Fitting an antibody to a TerB family protein

A surface that mixes carboxylates with hydrocarbon poses a chemical problem. Nonpolar side chains benefit from being covered, whereas charged ones give up water reluctantly unless offered a polar partner. The site on this target, a TerB family tellurite resistance protein from Myxococcia, was such a mixture, spread over helices and loops. The binder was an antibody Fv.

Target sequence: MLDQLDRRDRLRLVEFVCSFAWADLEVKPEERVFISRLISRLELDEEENLKVQQWLDRPPSLDGLDPISIPPAHRRIFLEEIEGLIESDGEVSEEERDSLEIFKQLLGD

Starting antibody: VH: EVQLQQSGTVLARPGASVKMSCEASGYTFTSREIHWLKKRPGQGLEWIGTINPRKGDTSYNQRFKGKAKLTAVTSTSTAYMELSSLTNEDSAVYYCTRQVGFGGLLILFAYWGQGTTLTVSS VL: DIQMTQTTSSLSASLGDRVTISCRASQDIGRWLTWYQQKPDGTVKLLIYYASFLYSGVPSRFSGSGSGTDYSLTISNLEQEDVANYFCQQSRSSPYTFGGGTKLEIK

Folding the sequences together gives this model.
């Protein structure tokens, strides 16, 4: 599934996942582990990994993130990885749940 | 249920400073940003800025830099806004709001305080 | 800064009517537009986000539309409880900016 994404879409996926990790204004240790494994699964290079480390220190900019810009063919992949992140510590905060519902609305069904 | 309780009406003189409060309940105070808005009669709302109550980081509308200072006290779940060097243009109703959404993707003001009225007169 | 304009400042209609409130942005905001309702008692509710999505708990007689710079809120089957000030907000870029509002009265 992840191998269907080109390099730009892979980086966009991690950008969205990092944005969700910040949903309650912190990135939990379990979420950091999840994102580290995602970086490896996506085979991001050194330059791309440096960008992700910046997003783990400060949330990604709103100006660069538009859920509607995700190609329809990739939306299930993005949603599945975001759901995996949110569930990574076995607890889903109310803030994460609210954000996920809004994101699902923006993506459609 | 999420509630934001704001401090009461303030009467102030030009040149003074005022500090108003927004006490949050019904959620984890450090989990969402608090935003501040200004409403003058006959005008639309103006966004003043936001505070991340977990780290204390702030972001301001450039028009309010030097005028407004946002702080938060986690032990009492209270956000504050201090307005300095008051003029008649600062007379307004001020709202605090808690956003819904996450990070930089969505800024939705779903929960509002009742407003604090500030009157600046000589 | 992106300026948001609601040219109609007040609007009077009858119960059961359908009304449309307009909001224009000074530049393309990519549907990052939110509609709010402020009741006479001062309470504010979020109605519509991303131009057309109903926020949780909002009656379906409210709907939103638009893209680019032109947006509208439609209220069908007006009820007495819809007496309020309606205003738009863009969240495309900081600083977030608001329309001047449209006050709806029932005659």
């Amino acid at each position: 599934m992840l191998d269907q994404l080109d390099r730009r879409d892979r980086l966009r996926l991690v950008e969205f996942v990092c944005s969700f990790a910040w949903a309650d204004l912190e990135v939990k240790p379990e979420e950091r582990v999840f994102i580290s494994r995602l970086i490896s699964r996506l085979e991001l290079d050194e330059e791309e990994n440096l960008k992700v480390q910046q997003w783990l220190d400060r949330p990604p900019s709103l100006d660069g993130l538009d859920p509607i810009s995700i190609p329809p063919a990739h939306r299930r992949i993005f949603l599945e990885e975001i759901e995996g992140l949110i569930e990574s510590d076995g607890e889903v905060s109310e803030e994460e749940r609210d954000s996920l519902e809004i994101f699902k609305q923006l993506l459609g069904d | 249920e999420v509630q934001l309780q704001q401090s009461g009406t303030v009467l102030a003189r030009p040149g003074a400073s005022v500090k108003m409060s927004c006490e949050a309940s019904g959620y984890t105070f450090t989990s969402r940003e608090i935003h501040w808005l200004k409403k003058r009669p006959g005008q639309g709302l103006e966004w003043i800025g936001t505070i991340n109550p977990r780290k204390g980081d702030t972001s301001y509308n450039q028009r309010f830099k030097g005028k407004a200072k946002l702080t938060a006290v986690t032990s009492t779940s209270t956000a504050y806004m201090e307005l300095s060097s008051l003029t008649n243009e600062d007379s307004a109703v001020y709202y605090c709001t808690r956003q819904v959404g996450f990070g930089g993707l969505l800024i939705l003001f779903a929960y509002w305080g009742q407003g604090t009225t500030l009157t600046v007169s000589s | 800064d992106i300026q948001m304009t609601q040219t109609t400042s007040s609007l009077s209609a009858s119960l059961g009517d359908r009304v449309t409130i307009s909001c224009r942005a000074s530049q393309d905001i990519g549907r990052w537009l939110t509609w709010y309702q402020q009741k006479p008692d001062g309470t504010v509710k979020l109605l519509i986000y991303y131009a057309s999505f109903l926020y949780s708990g909002v009656p379906s007689r409210f709907s939103g539309s638009g893209s680019g710079t032109d947006y509208s809120l439609t209220i069908s089957n007006l009820e007495q409880e819809d007496v309020a000030n309606y205003f738009c907000q863009q969240s495309r870029s900081s600083p977030y900016t608001f329309g001047g509002g449209t006050k709806l009265e029932i005659k």

Every structure and binding change described here was a computer prediction, not a measurement. Residues are numbered sequentially along each chain, without an antibody numbering scheme. Each variant was made from, and compared with, the best design so far, called the baseline.

The first variant combined heavy-chain E33Q with light-chain Y50D + R92H. Glu33 had rested against target Leu25, Tyr50 had covered target Ile68 and Leu106, and Arg92 had formed a salt bridge with target Asp63. The modelled interface deteriorated. Gln33 kept its contact, but His92 lost the bridge, and Asp50 left Ile68 and sat near target Asp66. Both light-chain edits probably worsened the charge match with this acidic loop.

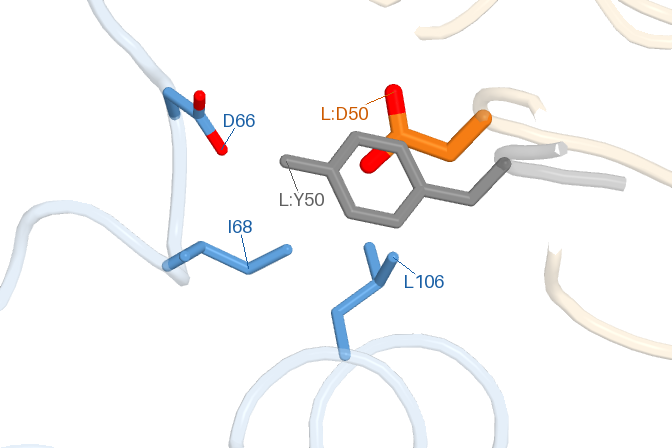
Light-chain Y50D beside target Asp66, Ile68 and Leu106, with the old side chain gray, the new one orange and the target blue. Dashes in these pictures mark polar contacts in a single prediction; the description keeps to bonds found in a majority of the models.

Heavy-chain P53W + F102V replaced a proline touching target Leu25 and a phenylalanine lying against target Ser19, Phe20 and Ser99. The result was a predicted loss. Trp53 found no stable partner, while Val102 contacted target Phe20, Ile102 and Phe103. Uncovering part of Leu25 may have been costly, although the edits were not separated.

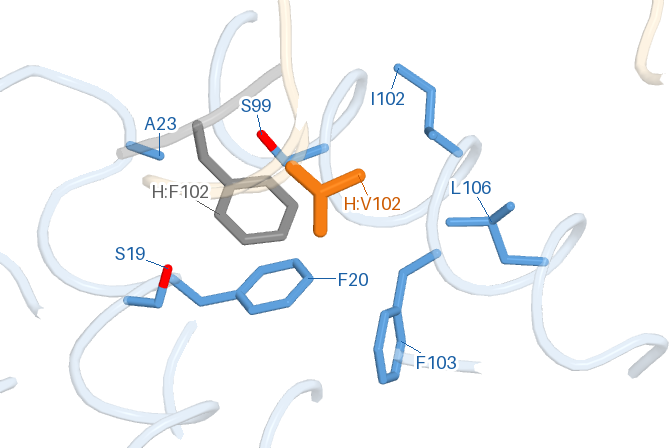
Heavy-chain F102V among target Ser19, Phe20, Ser99, Ile102 and Phe103.

In heavy-chain E33Y + V100K + L105Q, the outgoing residues had touched target Leu25, grazed target Asp98 and Ile102, and covered target Leu65, respectively. Predicted binding was essentially unchanged, so the baseline stayed. Tyr33 still met Leu25 and Lys100 lay against Asp98, but Gln105 only brushed target Leu62 and Asp63. Small gains and losses may have cancelled.

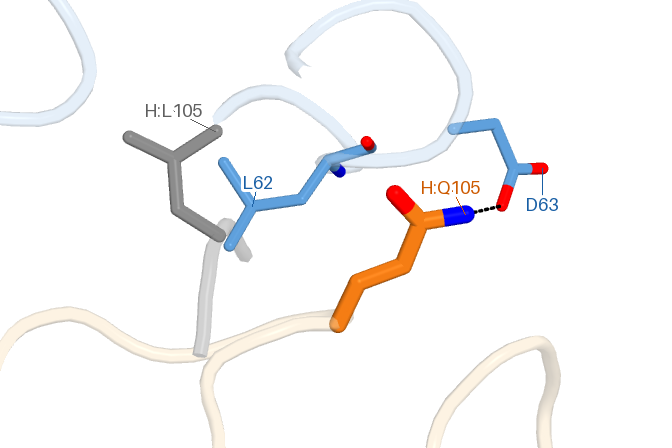
Heavy-chain L105Q near target Leu62 and Asp63, with the old binder superimposed on the new pose.

Heavy-chain P53L + G101S altered the proline beside target Leu25 and a glycine whose backbone hydrogen-bonded to target Ser99. This variant was expected to be a weaker binder. Ser101 preserved the bond, but Leu53, like tryptophan before it, lost steady contact with the target. Proline's compact ring may have held its loop in a shape suited to Leu25.

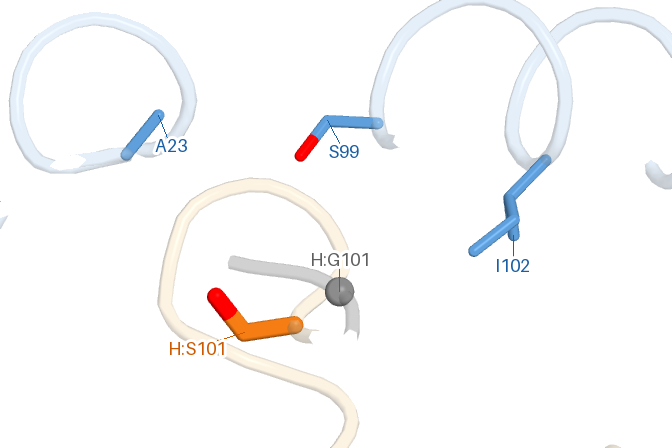
Heavy-chain G101S with target Ala23, Ser99 and Ile102.

Next came heavy-chain R32D + G104D. Arg32 had hydrogen-bonded to the backbone of target Ala23 and lain against target Glu95, while Gly104 had scarcely reached target Leu62. The model predicted a loss. Asp32 gave up the hydrogen bond and faced Glu95, heavy-chain Ser31 lost its own bond to that glutamate, and Asp104 made only glancing contacts. Repulsion between carboxylates was a likely cause.

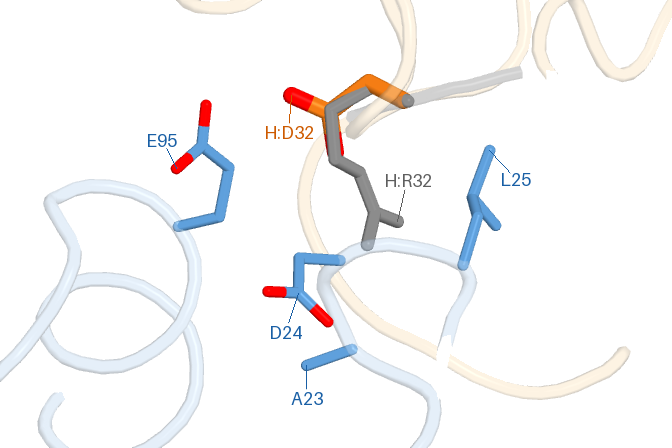
Heavy-chain R32D near target Ala23, Asp24, Leu25 and Glu95.

Heavy-chain S31D + F102M was paired with light-chain Y50T. Ser31 had touched target Asp24 and hydrogen-bonded to Glu95, Phe102 had met target Ser19, Phe20 and Ser99, and Tyr50 had covered target Ile68 and Leu106. The modelled interface deteriorated. Met102 spread across target Phe20, Pro67, Ile102, Phe103 and Leu106, but Thr50 lost Ile68, and Asp31 traded its hydrogen bond for a like charge beside Asp24. These costs plausibly outweighed any extra nonpolar contact.

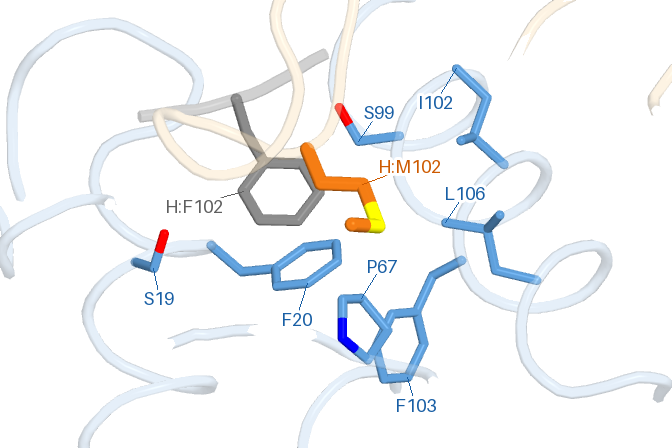
Heavy-chain F102M among target Phe20, Pro67, Ile102, Phe103 and Leu106.

Light-chain Y49F + Y50H changed neighbouring tyrosines, a framework residue against target Ile102 and a loop residue against target Ile68 and Leu106. The modelled interface improved, and this variant became the baseline. Phe49 extended its contact to target Gln105 and Leu106, while His50 kept the old contacts and hydrogen-bonded to target Asp66. Removing a hydroxyl may have suited the largely nonpolar helix face, and histidine offered both a flat ring and a hydrogen-bond donor. Neither edit was tested alone.

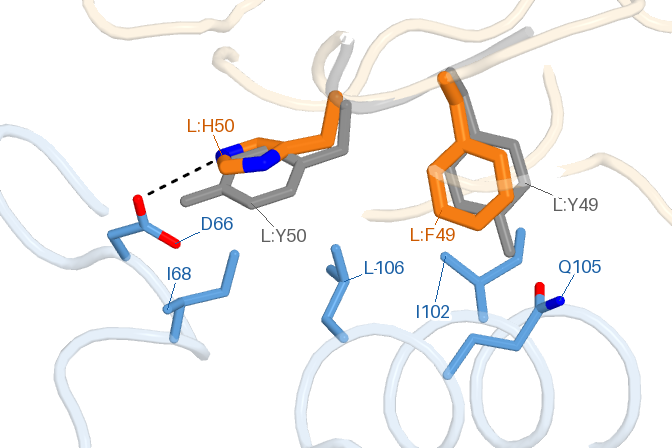
Light-chain Y49F + Y50H with target Asp66, Ile68, Ile102, Gln105 and Leu106.

Heavy-chain G101N + F102I was then combined with light-chain F49L. In this baseline, Gly101 had grazed target Ser99 and Ile102, Phe102 had met target Phe20, Leu62 and Ser99, and Phe49 had spanned target Ile102, Gln105 and Leu106. Predicted binding held level, and the edits were dropped. Asn101 contributed little contact and Leu49 kept only target Ile102, while heavy-chain Ile102 met target Ser99, Ile102 and Phe103. A new salt bridge from heavy-chain Arg32 to target Glu95 may have offset the lost packing.

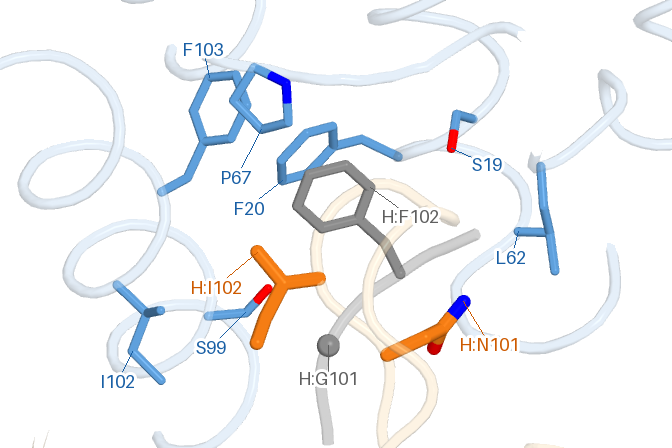
Heavy-chain G101N + F102I near target Phe20, Ser99, Ile102 and Phe103.

Heavy-chain R54H + G103F removed an arginine that had bridged to target Glu26 and hydrogen-bonded to the Leu25 backbone, and a glycine that had only brushed target Leu62. No clear change was predicted, and the baseline stood. His54 leaned on Leu25, and the new phenylalanine settled among target Phe16, Phe20, Pro67, Ser99 and Phe103. Filling this aromatic patch may have compensated for the lost polar bonds.

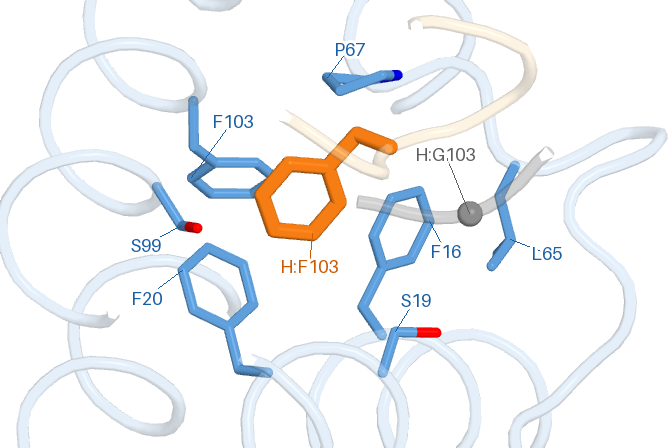
Heavy-chain G103F among target Phe16, Phe20, Pro67 and Phe103, with the old binder superimposed on the new pose.

Heavy-chain G101A + F102V revisited the glycine near target Ser99 and the ring against target Phe20, Leu62 and Ser99. The predicted effect was neutral, so neither edit was kept. Ala101 hydrogen-bonded to Ser99 through its backbone, and Val102 touched target Ile102 and Phe103. An aromatic ring thus seemed dispensable at heavy-chain position 102, which cast further suspicion on P53W in the earlier valine variant.

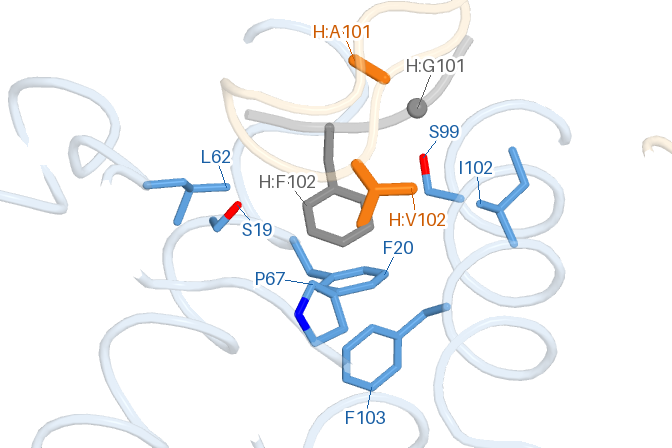
Heavy-chain G101A + F102V with target Phe20, Ser99, Ile102 and Phe103.

Heavy-chain R54N and light-chain F53L replaced the arginine bonded to target Leu25 and Glu26 and a ring covering target Ile68, Gln105 and Leu106. The variant was expected to bind about as well as the baseline, which remained in place. Asn54 retained the backbone bond to Leu25, and Leu53 retained Gln105 and Leu106. The bridge to Glu26 appeared expendable, perhaps because water competed for both charges.

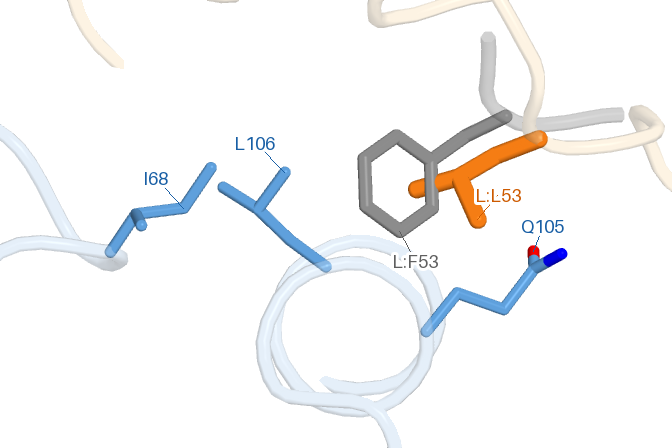
Light-chain F53L beside target Ile68, Gln105 and Leu106.

In heavy-chain S31G + E33K, the serine had touched target Asp24 and hydrogen-bonded to Glu95, and the glutamate had rested on target Leu25. The modelled interface scarcely changed, and the edits were set aside. Gly31 made only faint contacts, while Lys33 still met Leu25. Every residue tried at heavy-chain position 33 kept that contact, suggesting that it did not depend on charge.

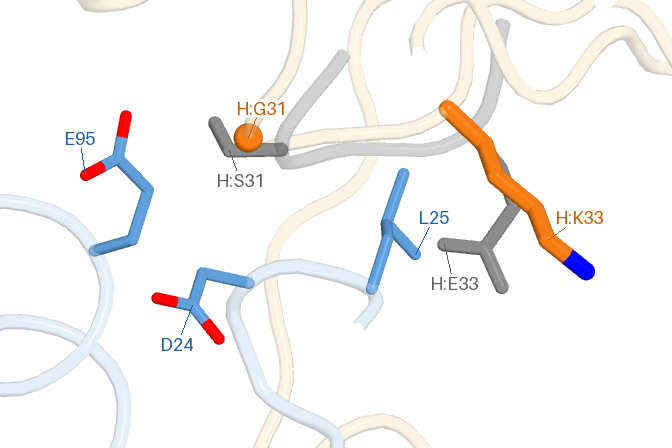
Heavy-chain S31G + E33K near target Asp24, Leu25 and Glu95.

Heavy-chain S31R + R54H + G103F changed the serine beside target Asp24 and Glu95, the arginine bonded to target Leu25 and Glu26, and the glycine near target Leu62. A predicted gain made this the new baseline. Arg31 formed salt bridges with Asp24 and Glu95, despite nearby target Lys28. His54 lay against Leu25 and Glu26, and heavy-chain Phe103 met target Phe16, Ser19, Pro67 and Phe103. Because R54H + G103F had been neutral on the same baseline, S31R made the difference in this combination, probably by reaching both carboxylates.

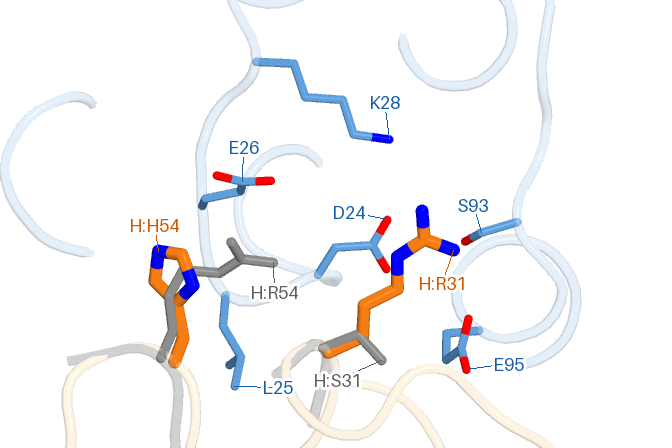
Heavy-chain S31R + R54H with target Asp24, Leu25, Glu26, Lys28 and Glu95.

Light-chain H50Y + L54T altered the histidine that had hydrogen-bonded to target Asp66 and touched Ile68 and Leu106, and a leucine whose backbone had bonded to target Gln105. The variant was expected to be a weaker binder. Thr54 kept the backbone bond, but Tyr50 lost Asp66, and the bridge from light-chain Arg92 to target Asp63 disappeared. The larger ring may have fitted less well beside the acidic loop.

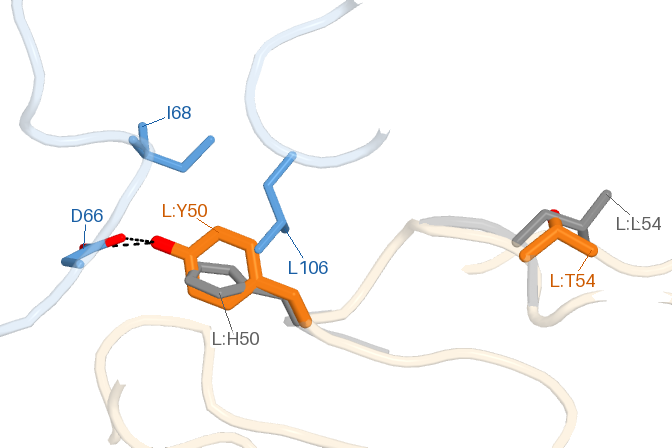
Light-chain H50Y + L54T, shown with target Asp66, Ile68 and Leu106.

Heavy-chain F102I + L106R replaced a phenylalanine that by then touched just target Ala23 and a leucine resting against target Leu106. The modelled interface improved, and both edits joined the baseline. The isoleucine contacted target Ile102, while the arginine hydrogen-bonded to the backbone of target Leu62. With heavy-chain Phe103 occupying the aromatic patch, a smaller neighbour may have fitted better, and arginine's charge may have suited the acidic loop. Their separate contributions remained unknown.

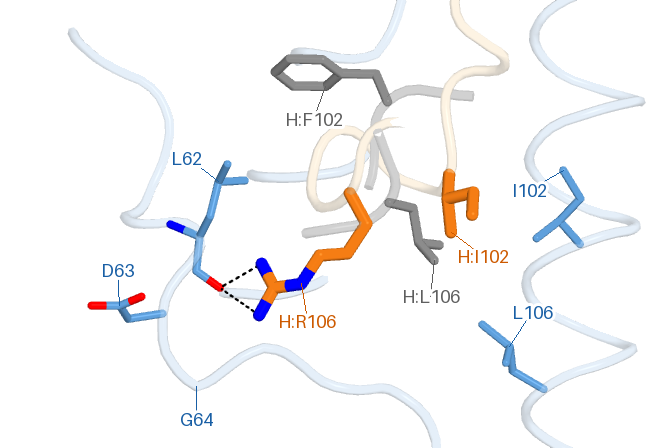
Heavy-chain F102I + L106R near target Leu62, Asp63, Ile102 and Leu106, with the old binder superimposed on the new pose.

Light-chain W32Y + H50Y changed a tryptophan lying against target Asp66 and the histidine contacting target Asp66, Ile68 and Leu106. A loss was predicted. Tyr32 only skimmed target Leu65 and Asp66, so reduced coverage of that loop may have mattered. Tyr50 preserved the histidine's contacts this time, including the hydrogen bond, so they did not explain any cost of that edit.

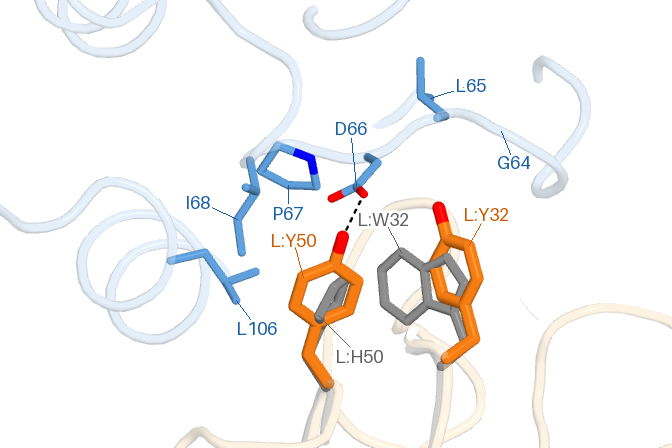
Light-chain W32Y + H50Y with target Leu65, Asp66, Ile68 and Leu106.

Heavy-chain R31T + R106F was combined with light-chain H50Y. Arg31 had bridged target Asp24 and Glu95, Arg106 had bonded to the backbone of target Leu62, and His50 had bonded to target Asp66. The predicted loss was large. Thr31 hydrogen-bonded to Glu95, Phe106 met target Ile102 and Leu106, and Tyr50 still bonded to Asp66. However, the salt bridges from heavy-chain position 31 vanished, as did one from heavy-chain Arg32 to Asp24, and light-chain Phe49 lost target Gln105 and Leu106. Removing two positive charges from an acidic site probably accounted for much of the decline.

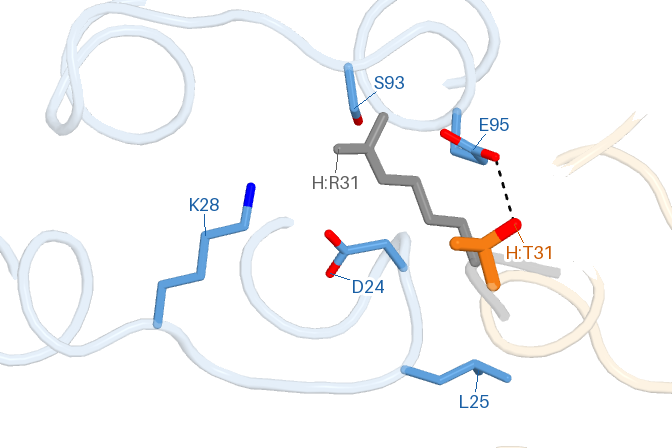
Heavy-chain R31T near target Asp24, Leu25, Lys28 and Glu95.

The best design overall carried heavy-chain S31R + R54H + F102I + G103F + L106R and light-chain Y49F + Y50H. It was expected to be a far stronger binder than the starting antibody, and its interface was modelled with confidence.

Final antibody: VH: EVQLQQSGTVLARPGASVKMSCEASGYTFTRREIHWLKKRPGQGLEWIGTINPHKGDTSYNQRFKGKAKLTAVTSTSTAYMELSSLTNEDSAVYYCTRQVGIFGLRILFAYWGQGTTLTVSS VL: DIQMTQTTSSLSASLGDRVTISCRASQDIGRWLTWYQQKPDGTVKLLIFHASFLYSGVPSRFSGSGSGTDYSLTISNLEQEDVANYFCQQSRSSPYTFGGGTKLEIK

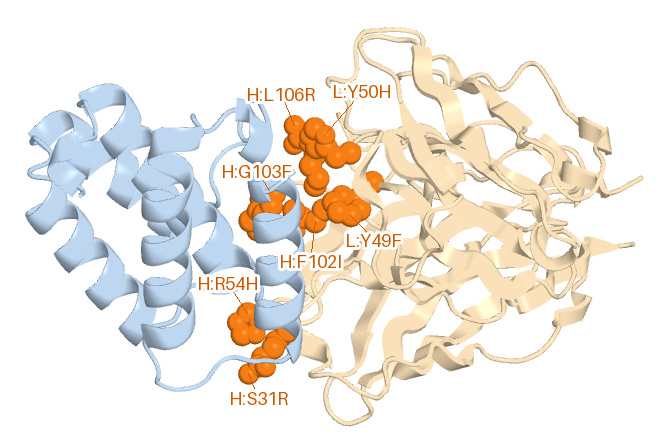
The whole final complex, with the target pale blue, the binder pale orange and side chains that differ from the start as orange spheres.

Taken together, the predictions favored positive charge and hydrogen-bond donors opposite the target's acidic regions. Arginines at heavy-chain positions 31 and 32 served target Asp24 and Glu95, with the best-isolated evidence at position 31. Heavy-chain Arg106 and light-chain Arg92, His50 and Trp32 engaged the target loop from Leu62 to Asp66. Nonpolar side chains suited the remaining surface: heavy-chain Phe103 against target Phe20, Pro67 and Phe103, the smaller heavy-chain Ile102 against target Ile102, and light-chain Phe49 and Phe53 over target Gln105 and Leu106. Heavy-chain positions 33 and 54 appeared tolerant.

The predictions disfavored variants that put aspartate at heavy-chain position 31 or 32 or light-chain position 50, next to the target's own carboxylates. They also argued against bulky replacements for heavy-chain Pro53 and against returning light-chain His50 to tyrosine, although each of these edits was seen only in combination with others.